The target is the toxin-antitoxin system YwqK family antitoxin from Corallococcus aberystwythensis, or possibly one domain of it.

Target sequence: MASKSEDVASMDELEPDELLQMCCEGVPFTGVAVEFHLNGARRSEIEYVQGVQSGGSRDYSLEGVLVYEARYLNGGLHGLVREWFPNGCVKSEAQYEFGIEVNYREWNTSGELVESRAISPESQLFPILKDRRRAHEQA

Starting nanobody, numbered sequentially along the chain: QVQLQESGGGLVQAGGSLRLSCAASGSIVPINKAGWYRQAPGKQREFVAISTVRHPKDAGSVKGRFTISRDNAKNTVYLQMNSLEPEDTAVYYCNVKIDGEVYWGQGTQVTVSA

The two are predicted to dock like this:
């Protein structure tokens, strides 16, 4: 069944409950929470479902330039995470699954790759990642 | 088993500063979300600050005087408390969400004298 239109709220209207769910007047919030810079320009947009981050998360500079974007599933990073330099060039890019970093790349302002890493099968997080992948596929 | 160790509380004169720490041990999974709450005598526990967004949020009652931050490498959450007022006197609790579960610290006393 398709969900209804998302509500938009100022982050100032939300407070966490003791389970760290973001709530509007005590009710877990579903919709987009926004923040503004002092000059009134949009600073951030964060999507919530029942008080938990799920969907997109975006930050903007004072000049309205997208400087950060991420995807969430059930409160954890899940999907592409990007940062940009003020000039619009990509600064970093990472892939997350179930809150675990799978890979990461970083560039300098000249566009040269300066950092690259990926999760190793020998990482203590790798068995957890495999378990979460398996659990998600079977759900 | 996850364990939280809070520290940094104490007695301070009005106008002073304190930094609270909350270190999580017993998990290799990083902290997903973290918050600070406080409870003054005879009052309900209230939200102080949360670090679940890229721009930390504090409660209106502290009006930008408190800043939550964290060091993911140390699995530690901090609360920097500036311009302290006697009304800030309370037991301060951290909580963290790790791997879907929420954990609470034991609390640390902060006392602000006039």
């Amino acid at each position: 069944m398709a969900s209804k239109s998302e509500d938009v709220a100022s982050m100032d209207e939300l407070e966490p409950d003791e389970l760290l769910q973001m709530c509007c007047e005590g009710v877990p919030f579903t919709g987009v929470a926004v923040e503004f810079h002092l000059n009134g320009a949009r600073r951030s947009e964060i999507e919530y479902v029942q008080g938990v981050q799920s969907g997109g998360s975006r930050d903007y500079s004072l000049e309205g330039v997208l400087v950060y974007e991420a995807r969430y599933l059930n409160g954890g990073l899940h999907g592409l995470v990007r940062e940009w330099f003020p000039n619009g060039c990509v600064k970093s890019e990472a892939q997350y699954e179930f809150g675990i970093e799978v890979n990461y790349r970083e560039w300098n302002t000249s566009g040269e790759l300066v950092e690259s890493r990926a999760i190793s099968p020998e990482s203590q997080l790798f068995p957890i990642l495999k378990d979460r992948r398996r659990a998600h596929e079977q759900a | 088993q996850v364990q939280l160790q809070e520290s940094g509380g104490g007695l301070v004169q009005a106008g002073g500063s304190l930094r609270l720490s909350c270190a999580a041990s017993g998990s290799i999974v990083p902290i997903n979300k973290a918050g600070w709450y406080r409870q003054a005598p005879g009052k309900q526990r209230e939200f102080v600050a949360i670090s679940t967004v890229r721009h930390p949020k504090d409660a209106g009652s502290v009006k930008g005087r408190f800043t939550i931050s964290r060091d993911n490498a140390k699995n530690t959450v901090y609360l920097q408390m500036n311009s302290l007022e006697p009304e800030d006197t309370a037991v301060y609790y951290c909580n963290v969400k790790i791997d879907g579960e929420v954990y609470w610290g034991q609390g640390t006393q902060v006392t602000v004298s006039a």

All structures and outcomes here are a model's predictions, and none was measured in a laboratory.

Trial 1 made the edit Lys57→Leu in the binder's CDR2, where lysine hydrogen-bonded to the backbone of target Met11 and Leu14 and lay against Met22. The edit was predicted to weaken binding. Leucine only grazed these residues, and since its side chain cannot donate hydrogen bonds, losing the backbone links was the likely cause.

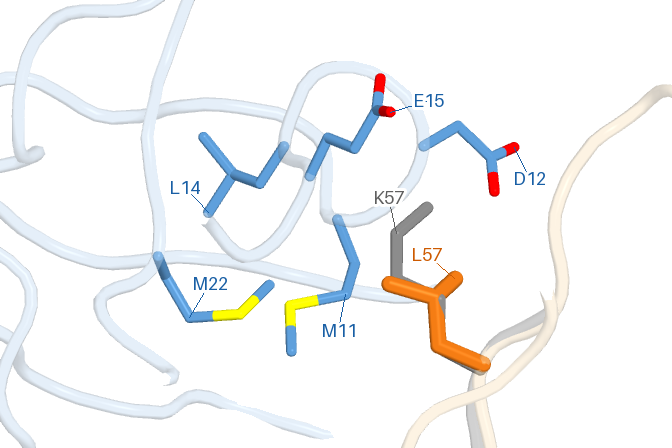
Lys57→Leu near target Met11, Leu14 and Met22, with the old side chain gray, the new one orange and target residues blue. The close-ups each come from a single predicted structure, whose polar contacts are dashed; some don't hold up in repeat predictions, and the text doesn't count them.

Trial 2 combined Ile50→Tyr in CDR2 with Asn95→Tyr in CDR3. Both original residues rested on target Leu20, and Ile50 also met Pro16. The result was a large predicted loss, and the model could not place the binder reliably. Two aromatic rings may have crowded Leu20, though either alone might have been responsible.

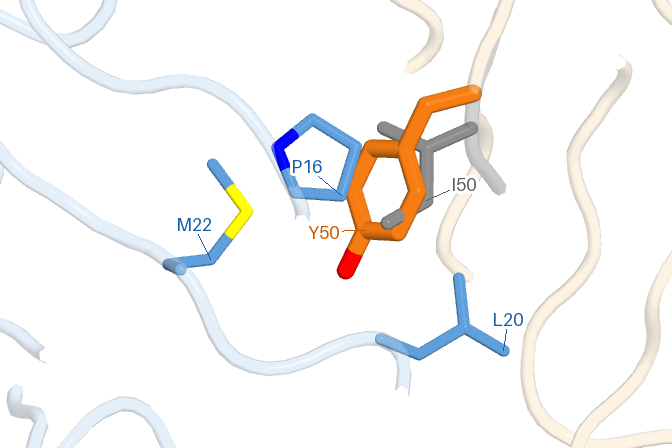
Ile50→Tyr with target Pro16, Leu20 and Met22.

Trial 3 tested Arg54→Tyr in CDR2. The arginine formed salt bridges with Asp59 and Glu83 on the target's strands and leaned on its Tyr68. Predicted binding fell sharply, leaving no dependable pose. Tyrosine offers a packing surface, but it probably could not replace a positive charge beside acidic residues.

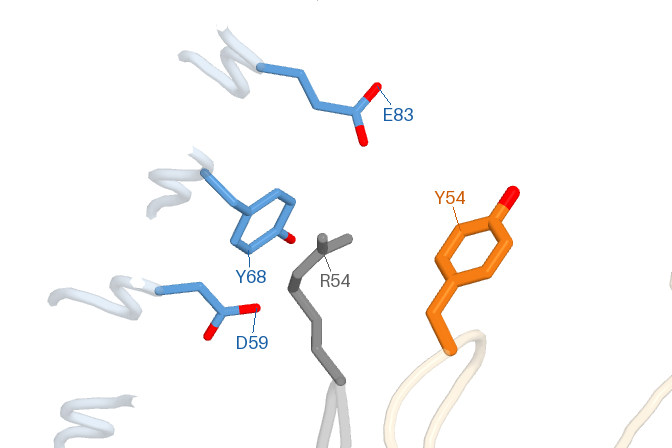
Arg54→Tyr overlaid on the working design's pose, with target Asp59, Tyr68 and Glu83.

Trial 4 paired Arg54→Leu with Lys57→Tyr, replacing the residues that engaged the target's acidic pair and its Met11 and Leu14 backbone. Binding was predicted to weaken greatly, and the binder's position became uncertain. Removing both positive side chains plausibly cost two anchors at once.

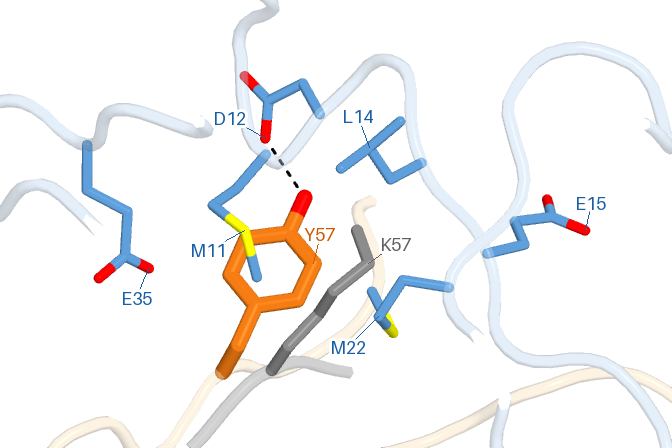
Lys57→Tyr with target Met11, Leu14 and Met22.

Trial 5 joined His55→Gln to Lys57→Met. In CDR2, His55 lay against target Asp59 and hydrogen-bonded to it and to Arg43, while Lys57 held the target's backbone. Another large predicted loss followed, without a trustworthy structure. Methionine approaches lysine's length but lacks its amino group, which may have mattered; glutamine's share was unresolved.

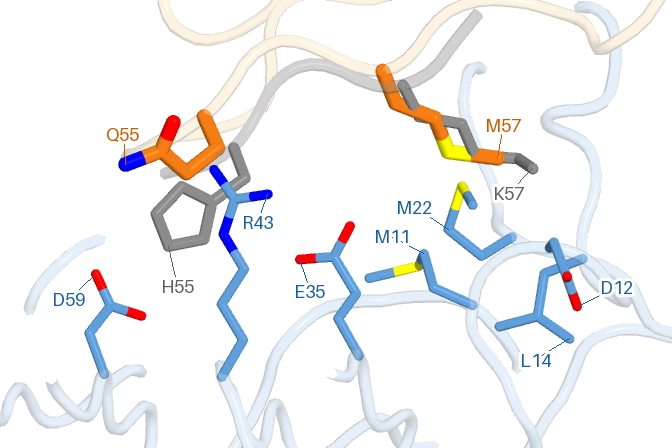
Lys57→Met and His55→Gln with target Met11, Leu14, Arg43 and Asp59.

Trial 6 returned to the arginine bridging target Asp59 and Glu83, with Arg54→Ser. This was predicted to weaken binding severely, and no convincing pose emerged. A small polar residue had now fared as poorly as an aromatic one, suggesting that the site needed arginine's charge and reach.

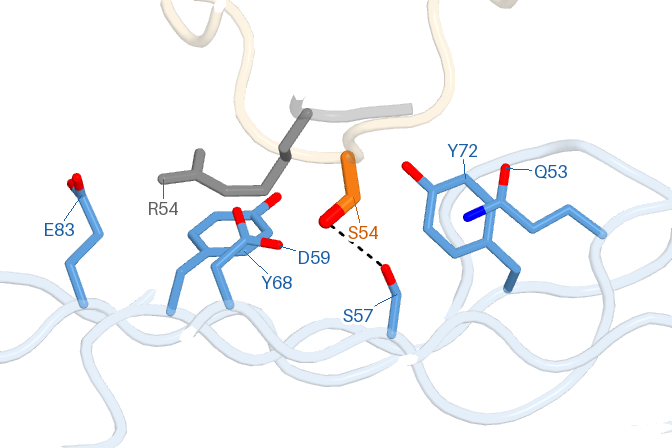
Arg54→Ser with target Asp59, Tyr68 and Glu83.

Trial 7 changed only the histidine contacting target Arg43 and Asp59, through His55→Asn. The outcome was a predicted loss. Asparagine kept a hydrogen bond to Asp59 but gave up both the packing against it and the bond to Arg43. It apparently reproduced only part of what the polar ring supplied.

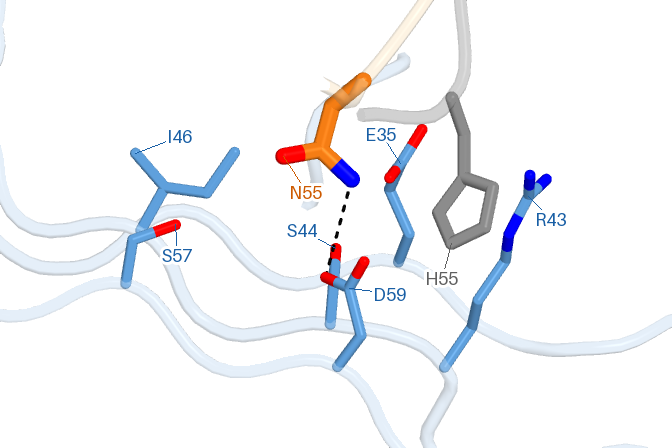
His55→Asn with target Arg43, Ile46 and Asp59.

Trial 8 combined His55→Phe, at that same polar site, with Asn95→Tyr, beside target Leu20. The predicted loss was large, and the complex could not be modelled with confidence. Phenylalanine's ring lacks histidine's hydrogen-bonding nitrogens, but Tyr95 had also appeared in trial 2, so either edit could have contributed.

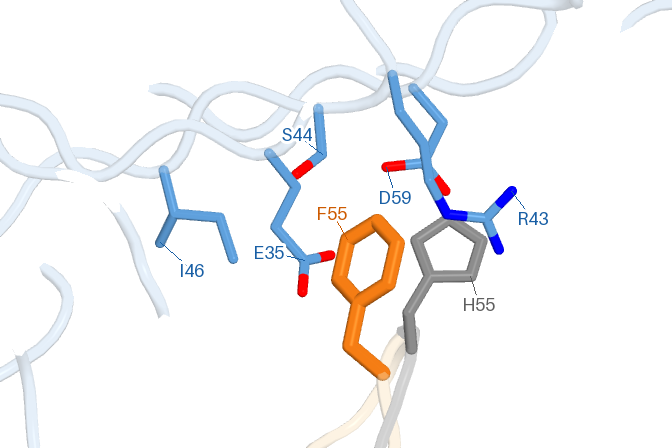
His55→Phe with target Arg43, Ile46 and Asp59.

Trial 9 introduced Thr52→Asp in CDR2 and Lys97→Arg in CDR3, whose original residues only brushed target Gln53 and Leu20, respectively. The pair was predicted to strengthen binding greatly and entered the working design. Arg97 reached target Val52, while Asp52 still hardly met Gln53. Binder Ile28, Asn32 and Lys33 gained packing against target Leu125, Gly75 and Met22, respectively, as Ile50 left Leu20. These scattered changes suggested a better overall seating, without crediting either edit alone.

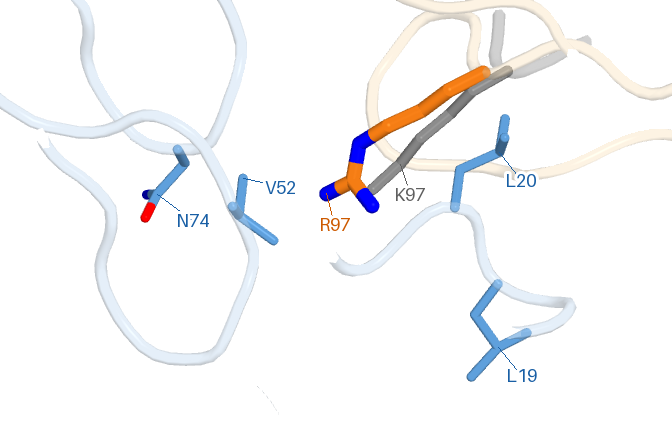
Lys97→Arg with target Leu19, Leu20, Val52 and Asn74.

Trial 10 made Asn32→Arg in CDR1 and Asp52→Ala. Asn32 had rested on target Gly75 and hydrogen-bonded to its backbone, while Asp52 skimmed Gln53. Predicted binding dropped steeply. Arg32 bonded to the backbone of target Gly99 instead, Ala52 made no lasting contact, and binder Lys33 and Ile50 lost Met22. The longer arginine or the missing aspartate may have shifted the fit.

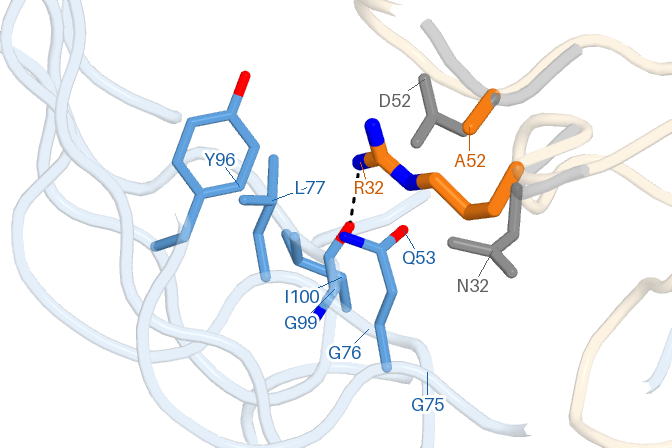
Asn32→Arg and Asp52→Ala with target Gln53, Gly75 and Gly99.

Trial 11 tried Asp52→Leu and Arg97→Thr, replacing the residues near target Gln53 and Val52. This gave a large predicted loss. Leu52 just grazed target Tyr48, Thr97 settled on Leu20, and the binder's packing on Gly75 and Met22 disappeared. Much of the arrangement from trial 9 seemed to have come undone.

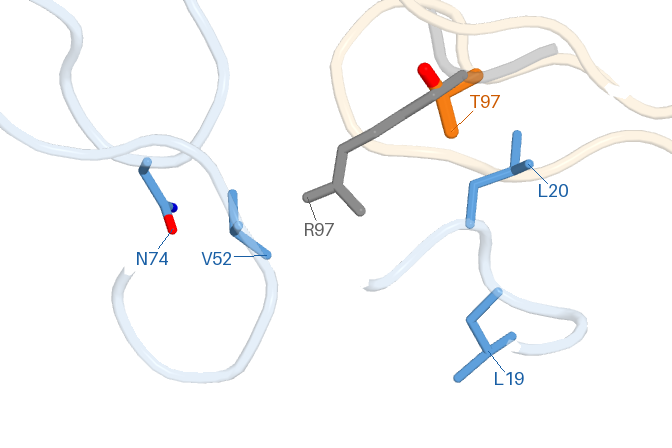
Arg97→Thr with target Leu19, Leu20 and Val52.

Trial 12 edited the same two residues, facing target Gln53 and Val52, with Asp52→Asn and Arg97→Val. Binding was predicted to weaken substantially. Asn52 gained a hydrogen bond to Gln53 and Val97 met Leu20, yet packing on Gly75 and Met22 again vanished. Both this trial and the preceding one removed the two charges and shortened residue 97, so charge or reach may have mattered more than the new contacts.

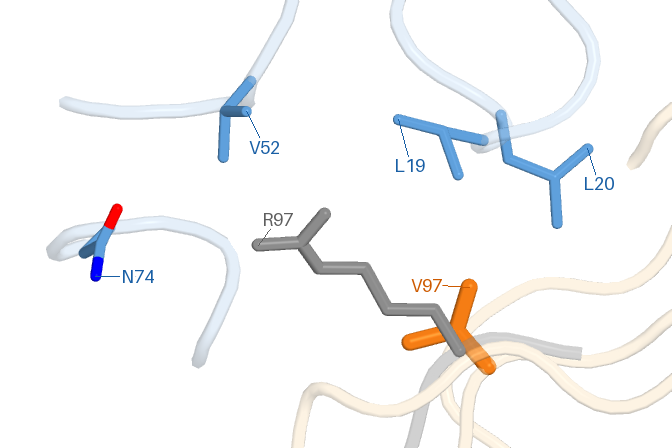
Arg97→Val with target Leu19, Leu20 and Val52.

Trial 13 removed a side chain touching target Leu20, through Asn95→Gly. Predicted binding was essentially unchanged, and the edit was not kept. Glycine scarcely reached Leu20, but binder Tyr37 and Ile50 closed onto it, and Lys33 hydrogen-bonded to target Tyr48. Those gains may have offset the loss of Arg45's salt bridge to target Glu18 and Arg97's contact with Val52.

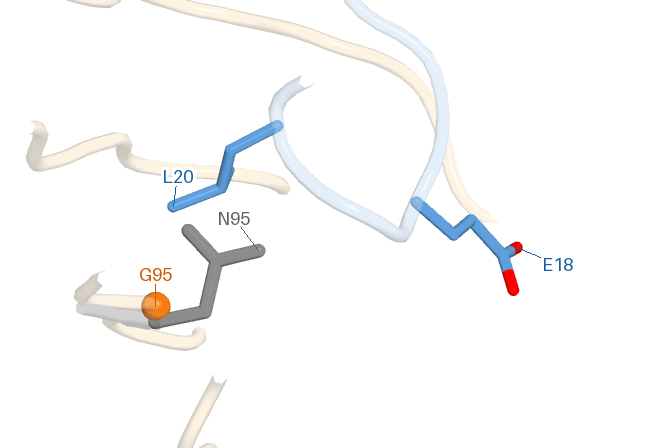
Asn95→Gly with target Glu18 and Leu20.

Trial 14 enlarged two residues that lightly touched target Leu20, with Gly35→Asn in CDR1 and Val96→Leu in CDR3. A large predicted loss resulted. Asn35 pressed against Leu20 and Leu96 remained marginal, while binder Lys33, Tyr37 and Lys57 lost contacts with target Met22, Glu18 and the Met11 backbone, respectively. The extra bulk may have displaced the binder.

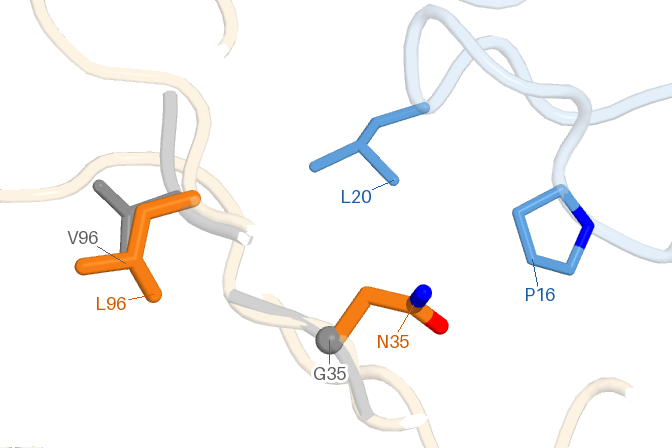
Gly35→Asn and Val96→Leu with target Pro16 and Leu20.

Trial 15 tested Lys33→Leu in CDR1, where lysine lay against target Leu20 and Met22. The edit was predicted to strengthen binding and joined the working design. Leu33 kept only the Leu20 contact, Ile50 moved from Met22 back to Leu20, and Arg97 exchanged Val52 for a hydrogen bond to the target's Leu19 backbone. Leucine probably suited this hydrophobic patch because it covered the surface without burying a charge.

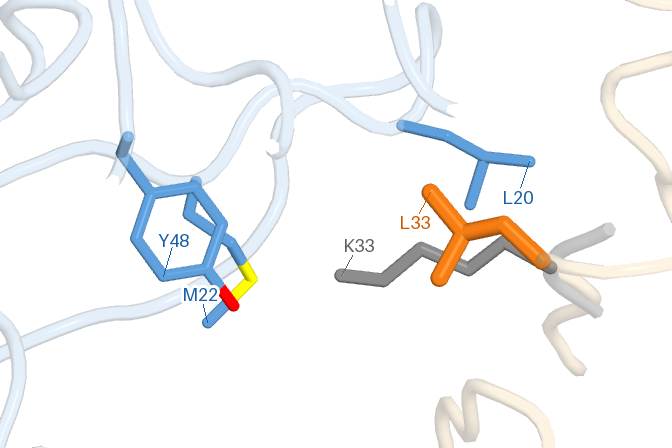
Lys33→Leu with target Leu20, Met22 and Tyr48.

Trial 16 combined Leu33→Tyr with Asp52→Ser. Leu33 sat on target Leu20, and Asp52 by now packed against and hydrogen-bonded to Gln53. The pair produced a predicted loss. Tyr33 touched Leu20, Gln53 and Gly75 and hydrogen-bonded to Gln53, but Ser52 nearly lost that residue and binder His55 stopped packing on Asp59. Tyrosine's added contacts may not have compensated for a loosened CDR2.

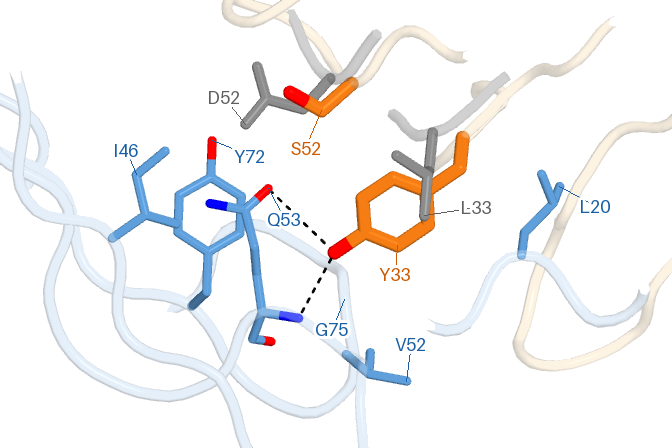
Leu33→Tyr and Asp52→Ser with target Leu20, Gln53 and Gly75.

Trial 17 made Val29→Leu and Asn32→Asp in CDR1, with Pro56→Ala and Asp58→Tyr in CDR2. Val29 lay against the target's helical Ile128 and Arg132, and Asn32 hydrogen-bonded to Gln53 and the Gly75 backbone. Pro56 brushed target Glu35, and Asp58 had no persistent partner. The set brought a predicted gain and was carried forward. Leu29 kept valine's partners, Asp32 only skimmed Gly75 and Gly76, and neither Ala56 nor Tyr58 held a contact. Elsewhere, binder Tyr37 bonded to the Pro16 backbone and Val102 reached Leu20, while Arg97 lost its Leu19 bond. The contacts did not clearly explain the gain or single out an edit.

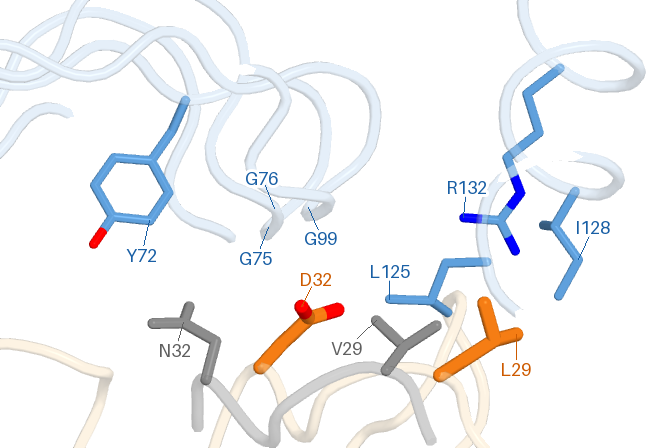
Val29→Leu and Asn32→Asp with target Gly75, Gly76, Ile128 and Arg132.

That design was the best overall, with a confidently modelled interface and a large predicted gain over the start. It carried Val29→Leu, Asn32→Asp, Lys33→Leu, Thr52→Asp, Pro56→Ala, Asp58→Tyr and Lys97→Arg.

Final sequence: QVQLQESGGGLVQAGGSLRLSCAASGSILPIDLAGWYRQAPGKQREFVAISDVRHAKYAGSVKGRFTISRDNAKNTVYLQMNSLEPEDTAVYYCNVRIDGEVYWGQGTQVTVSA

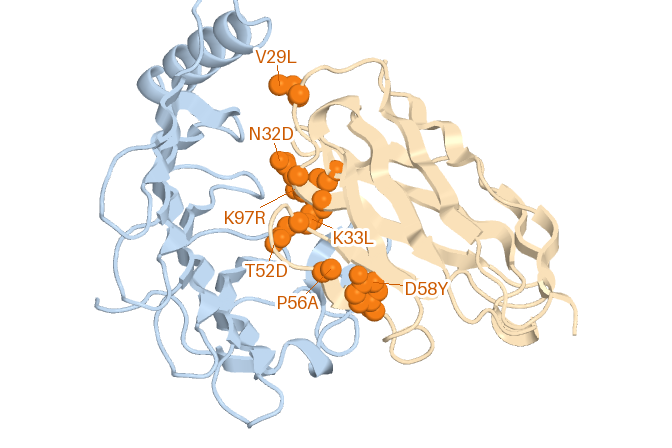
The final complex, with the target pale blue, the binder pale orange and side chains that differ from the start shown as orange spheres.

Against this target, the predictions favored a polar CDR2: a long, positive Arg54 for target Asp59 and Glu83, a hydrogen-bonding His55 ring beside Asp59, and Lys57 reaching the Met11 and Leu14 backbone. Around target Leu20 they favored moderately sized hydrophobic residues, such as Leu33 and Ile50. They also favored keeping Asp52 and Arg97, although neither was tested alone.

The final model drew further support from binder Ile28 and Leu29 on the helix bearing Ile128, and from framework Tyr37, Phe47 and Trp104 along target residues 15 to 18. Binder Arg45, Lys63 and Asp99 formed salt bridges with target Glu18, Asp12 and Arg132, respectively, though none was edited.

The predictions argued against removing the positive charge at binder position 54 or 57 and, less certainly because those edits came in pairs, against adding bulk near Leu20 at positions 35, 50, 95 and 96. A new local contact was not enough when the rest of the interface loosened.